The starting design is a 63-residue minibinder whose three helices sit against a chalcone isomerase from Brumimicrobium.

Starting design: MTPRQQQLVNLAEELRRMVIENGGGMEPDLTEEEFKEKYGKQLGKKLTDEDMEFLKSVVKELQ

Target: MKSKFLLSILTVLFLSVNSSAQEVTVAGATFPTKFKISNQVVEYNGAGLRQKYFFDLYVAALYVPARTNNAQTIIDQNKESAIRLKILSNKVTREKFVETVKDGFATSSEGKATPSEIEAFMKLFNVEFSEGDEVILLYKPESGVEVYFNGKHLGGTKGLEFKKALYGIWLGKTPADEAVKKAMLGKV

The two are predicted to dock like this:
């Protein structure tokens, strides 16, 4: 009864979102089904909810030019792509986010990010986080990683190797959260 | 509220404080079974599925 009811509720919600064809909702966070980076349309690939001790922290959504469940392809490709983070909790502060990202670079085996690049990247987040805020980690082959906070450009870090290291935090062999990685790849 | 339920409310509040202090990133994520064992030991016996459902409902209210 409960599992059939839960499946029915999920099916109704999924169909409603798919019927609009403009947005997907994951854990109460809404994401467009696609958007443009320069002249390239990138599509929603999947999104995962980061929880700790059952507290919701954020949702991470992956956007790529061609949907795939292959993490290494997404990490390695030199193509327009993005990770969009929707903050769900005031427990995710600027300081804790930056600390988590720094730790992620230290454990990531993907790409190459220099200490000076990591420091410069972390300094871009000179903003206070609130529930509902969105961070976009956007990749362009010609300019590297660019960071947007609620639509405001904060700056960027050039290079494909830095992008590989950054994406590896969520999608690498030792990801920040294995369930989030699977969901971003569409493997829920 | 039963004494067991009160223990679970207190645990939810402790977990909330730990998330606030650590931002959710400092320790490896436990599987649900590992969680039940670890925090069950802390509370005197392993958490049942019913305990977990109650705990999750309290956490949802504390969000």

The binder's helices gather around a target loop carrying Y53 and F54, and the adjoining F55. The loop after the binder's first helix runs past target R50 and K52. All structures and binding effects here come from computer models, not measurements. Each trial is compared with the baseline, the best design so far.

## Trial 1: Y39→F

Q: I'm worried Y39→F might wreck binding. Should I be?

A: No, it is predicted to enhance it. In the binder's second helix, Y39 only grazes target Y53, whereas F39 packs against it. Dropping the hydroxyl probably lets the ring settle closer. Binder D29 also trades salt bridges with target R50 and K52 for packing on K52 and a hydrogen bond to Y53's backbone. This variant becomes the baseline.

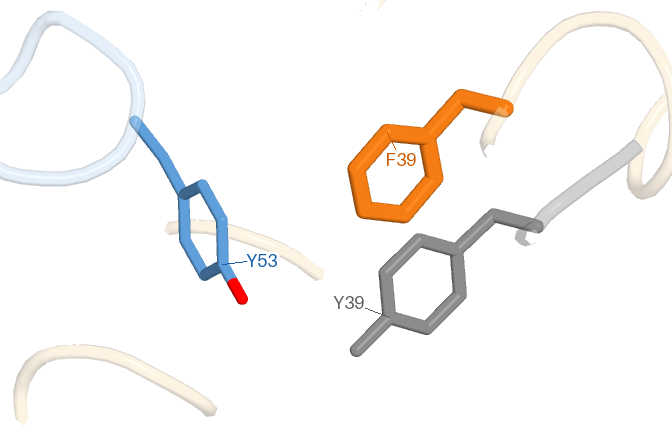
Y39→F beside target Y53, with the old side chain gray, the new one orange and target residues blue. These views use one predicted model apiece and draw its polar contacts as dashes; the text follows the consensus of the predictions, so the two can differ.

## Trial 2: F39→L

Q: Is the F39→L variant going to bind the target worse?

A: Yes, far worse by prediction. F39 rests on target Y53, but with leucine no reliable bound arrangement emerges. Being hydrophobic seems insufficient without the ring's broad, flat face. F39 stays.

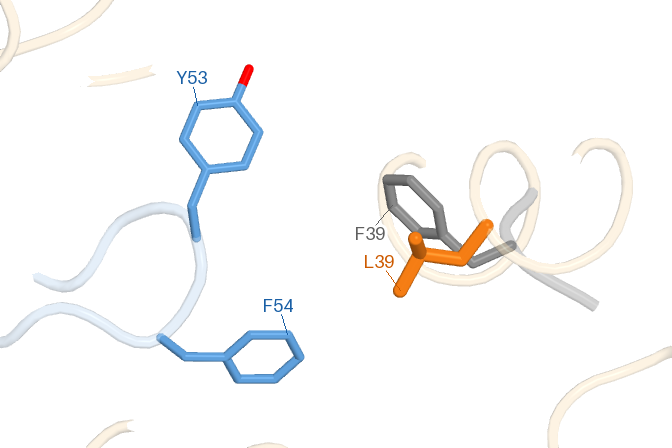
F39→L with target Y53 and F54.

## Trial 3: E13→T + Q63→E

Q: Is E13→T + Q63→E worth synthesizing if my goal is tighter binding?

A: No, it is expected to bind worse. Neither residue at binder position 13 holds a steady contact. At the binder's tail, E63 keeps Q63's packing on target F55 and hydrogen bond to D56's backbone, but loses the bonds to F54 and K91. Added negative charge near D56 may hurt, though neither substitution is tested alone. Both are dropped.

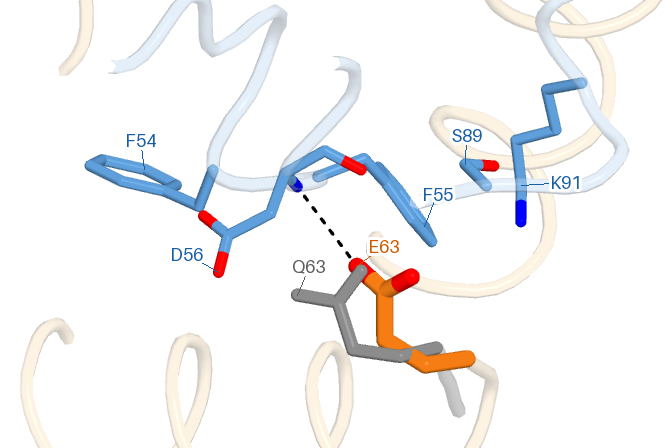
Q63→E among target F54, F55, D56 and K91.

## Trial 4: E21→W + M26→V

Q: Will E21→W + M26→V let the binder engage the target more strongly?

A: No, less strongly in the model. Binder position 21 keeps its backbone hydrogen bond to target K96. In the binder's loop, M26 lies across target T100, D103, G104 and A176, while the shorter valine merely brushes D103. Lost reach is a plausible cause, but tryptophan may contribute. The baseline stands.

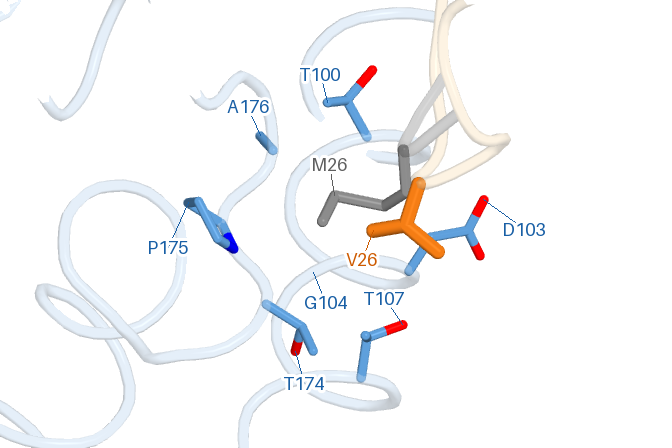
M26→V near target T100, D103, G104 and A176.

## Trial 5: L15→P + M26→K

Q: Should I worry that L15→P + M26→K might wreck binding?

A: Yes, binding is predicted to worsen sharply, and no trustworthy complex forms. Proline could disrupt the first helix, where L15 packs on target Y53, and lysine puts a charge into M26's packing site. Either could be responsible, and neither is kept.

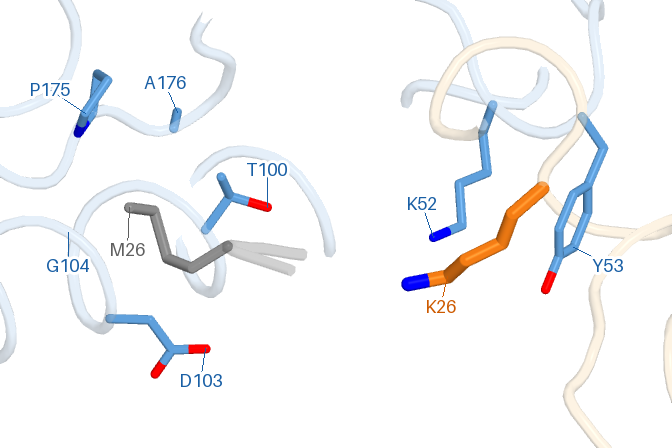
M26→K, laid onto the earlier design's pose, with target T100, D103, G104 and A176.

## Trial 6: V19→I + S57→Y

Q: Is V19→I + S57→Y going to bind worse?

A: Yes, the prediction is worse. In the first helix, I19 retains valine's contacts with target K52, Y53 and K91 and adds F55, but binder Q63 loses its hydrogen bonds to target F54 and K91. Binder position 57 has no steady contact either way. Extra bulk at 19 may shift the fit, although the pairing leaves this uncertain. The baseline holds.

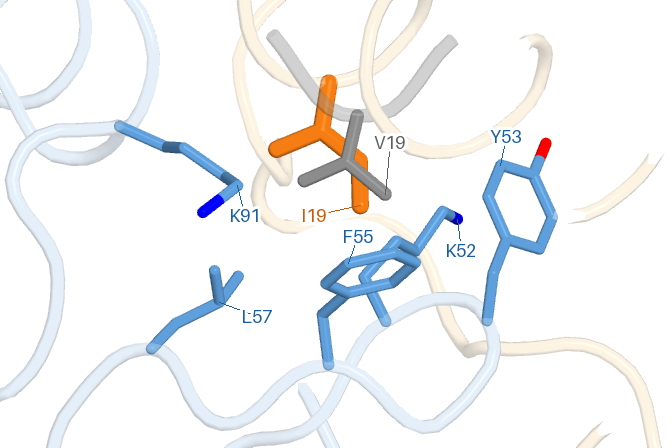
V19→I among target K52, Y53, F55 and K91.

## Trial 7: G24→Y + Q63→K

Q: For tighter binding, is G24→Y + Q63→K worth making?

A: Probably not; predicted binding looks about unchanged. The binder's new Y24 packs on target K52, L57, V92 and T100, and its backbone bonds to R50 instead of T100. Meanwhile, K63 keeps only the backbone bond to target K91. A gain and a loss may cancel. Neither substitution is carried forward.

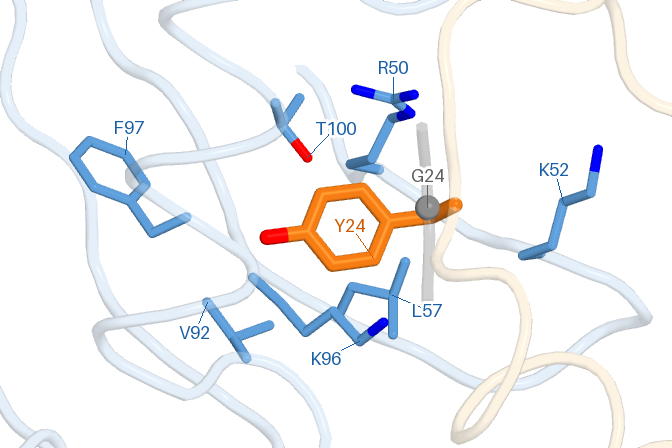
G24→Y with target R50, K52, L57, V92 and T100.

## Trial 8: E21→I + L30→V

Q: Will E21→I + L30→V strengthen the binder's hold?

A: No, the modelled hold is weaker. Binder I21 still bonds through its backbone to target K96, and V30, in the loop, still packs on target Y53. These contacts leave the decline unexplained. Both substitutions are discarded.

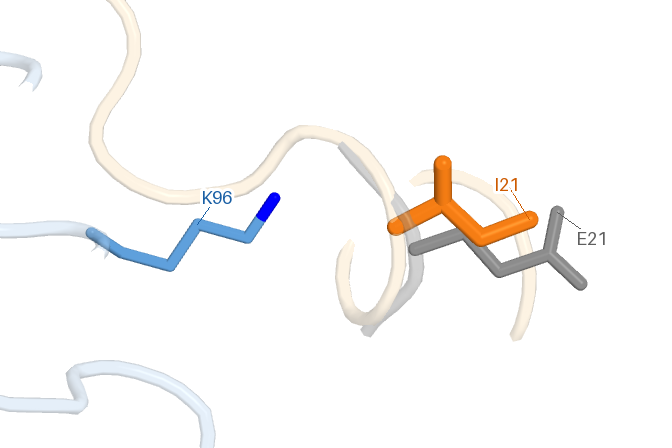
E21→I beside target K96.

## Trial 9: E27→G + D49→E

Q: Could E27→G + D49→E wreck binding?

A: No, the pair is expected to enhance it. Binder E27 only skims target R50, K52 and A176, while G27 makes a backbone hydrogen bond to R50. Glycine's flexibility may help the loop fit. Position 49, in the binder's third helix, has no steady contact before or after, but its contribution cannot be excluded. Both join the baseline.

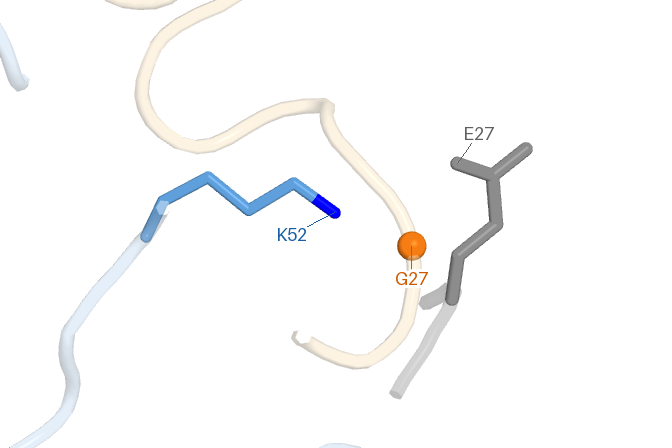
E27→G near target K52.

## Trial 10: F39→I

Q: Is the F39→I variant going to bind worse?

A: Yes, the model has it far worse. Isoleucine makes no steady target contact, and binder L30 also comes off target Y53. This suggests that the ring of F39 supports neighboring contacts as well as its own. F39 remains.

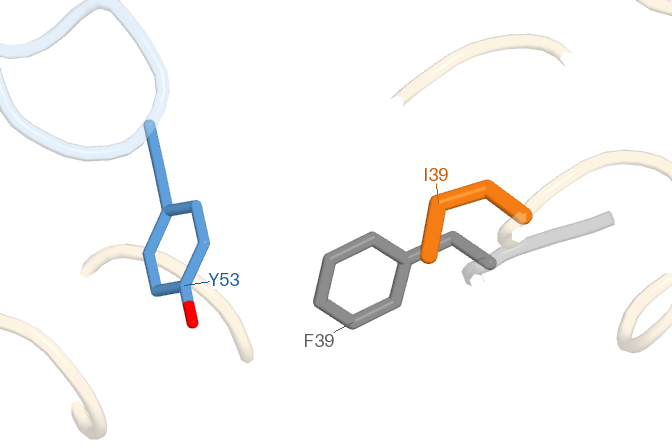
F39→I with target Y53.

## Trial 11: F39→M

Q: Is F39→M worth synthesizing for tighter binding?

A: No, it is predicted to bind worse, though less drastically than isoleucine. Binder positions 39 and 30 again lose target Y53, and G27 loses its bond to target R50. Methionine's flexibility apparently cannot replace an aromatic face. The baseline is unchanged.

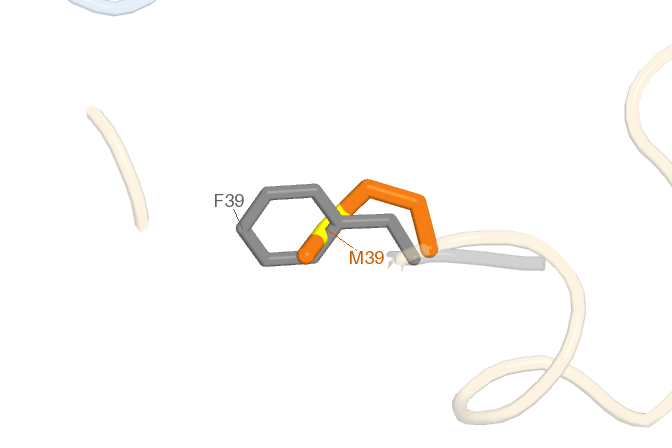
F39→M, with the old binder laid onto the new pose and no target residue close enough to draw.

## Trial 12: L15→F

Q: Will L15→F let the binder engage more strongly?

A: No, far less strongly by prediction. Binder L15 packs on target Y53, yet phenylalanine yields no dependable docking. A larger, rigid side chain may crowd the space around Y53. Leucine stays.

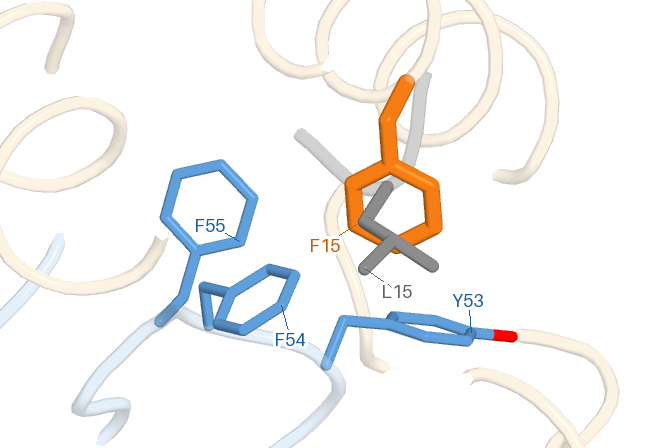
L15→F with target Y53, F54 and F55.

## Trial 13: F39→L

Q: With G27 and E49 now in the binder, should I worry about F39→L?

A: Yes, predicted binding again worsens greatly. The model cannot place the binder with confidence, so the updated baseline seems still to need the ring against target Y53. F39 is retained.

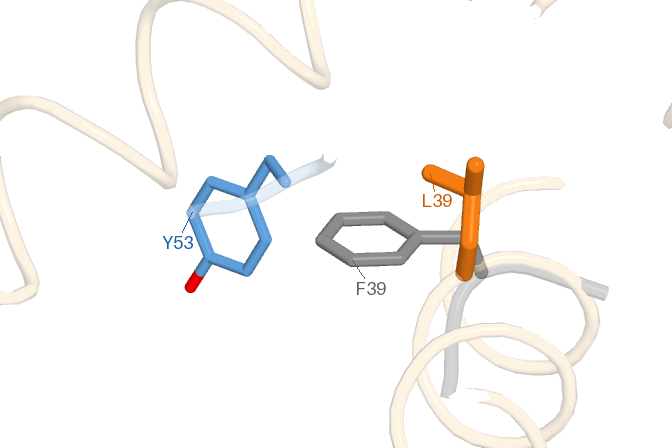
F39→L, laid onto the earlier design's pose, beside target Y53.

## Trial 14: V19→Y

Q: Is the V19→Y variant going to bind worse?

A: Yes, computed binding is far worse. Tyrosine reaches target F55 and L57 and hydrogen-bonds to S89 and D56's backbone, but gives up valine's packing on K52 and Y53. Binder G27 and D29 also lose their hydrogen bonds to target R50 and Y53. As with isoleucine, added bulk may disturb the fit despite new contacts. V19 stays.

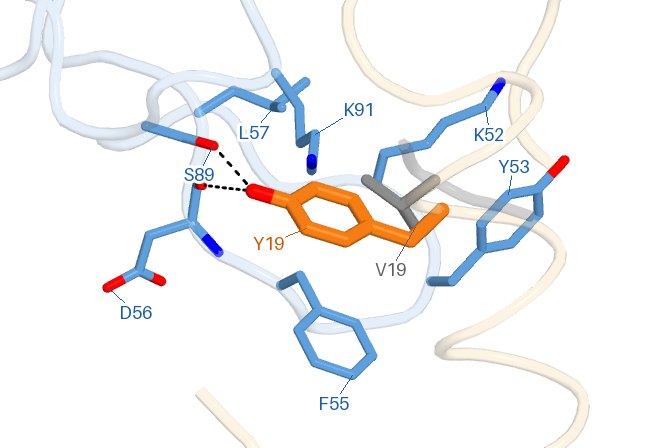
V19→Y among target K52, Y53, F55, D56, L57 and S89.

## Trial 15: N22→D

Q: Is N22→D worth synthesizing if I want tighter binding?

A: Yes, likely worth it, as predicted binding improves. At the end of the binder's first helix, N22 hardly meets target K96, whereas D22 forms a salt bridge with target K52. Aspartate adds a complementary charge with little change in size, which probably explains the gain. Binder V19 and M26 also extend their packing. This becomes the baseline.

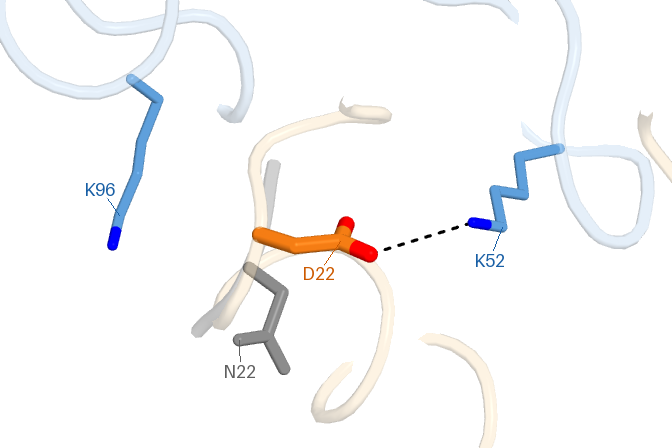
N22→D with target K52 and K96.

## Trial 16: D29→F

Q: Will D29→F make the binder engage more strongly?

A: No, it is expected to engage less strongly. Binder F29 packs on target R50 and K52 but cannot make aspartate's hydrogen bond to Y53's backbone. Binder G27 also loses its bonds to target R50 and A176. A small polar side chain seems better suited to this basic patch. D29 stays.

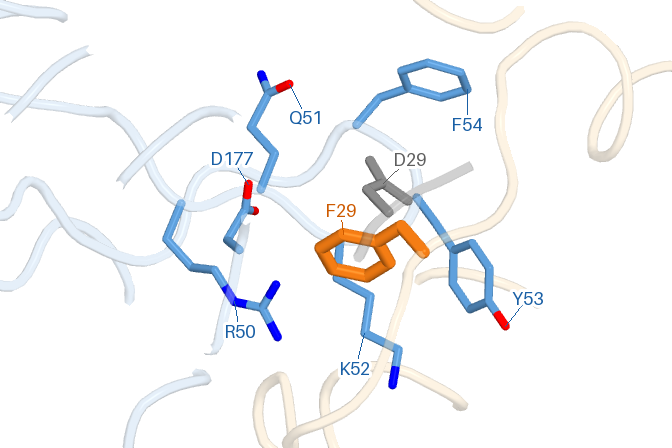
D29→F with target R50, K52 and Y53.

## What this target wants

The best design carries N22→D + E27→G + Y39→F + D49→E. It is predicted to bind far better than the start, with a confidently modelled interface.

Final design: MTPRQQQLVNLAEELRRMVIEDGGGMGPDLTEEEFKEKFGKQLGKKLTEEDMEFLKSVVKELQ

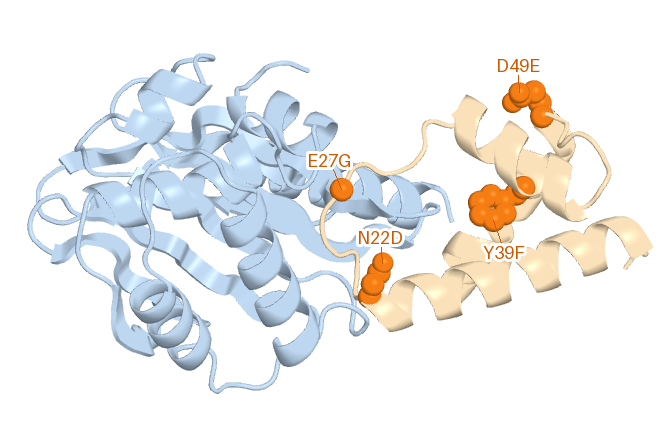
The final complex, with the target pale blue, the binder pale orange and side chains that differ from the start as orange spheres.

The predictions favor a close hydrophobic fit around target Y53, supplied by binder L15, M18, V19, L30, F35 and F39. Position 39 does best with phenylalanine, while 15 and 19 prefer their original aliphatic side chains. Binder F35, M52, K56, V59 and L62 cover target F54 and F55, though those positions go untested.

Beside target K52, the predictions favor small acidic residues at binder positions 22 and 29. The loop between them bonds to target R50 through glycine backbones, and M26 reaches the target helix at T100 to G104. Keeping M26 and Q63 and adopting G27 looks sensible, though that evidence comes from paired substitutions.

The models argue against aliphatic side chains at 39 and aromatic rings at 15, 19 or 29. New contacts appear to help little when they cost the packing on target Y53 or the loop's hydrogen bonds.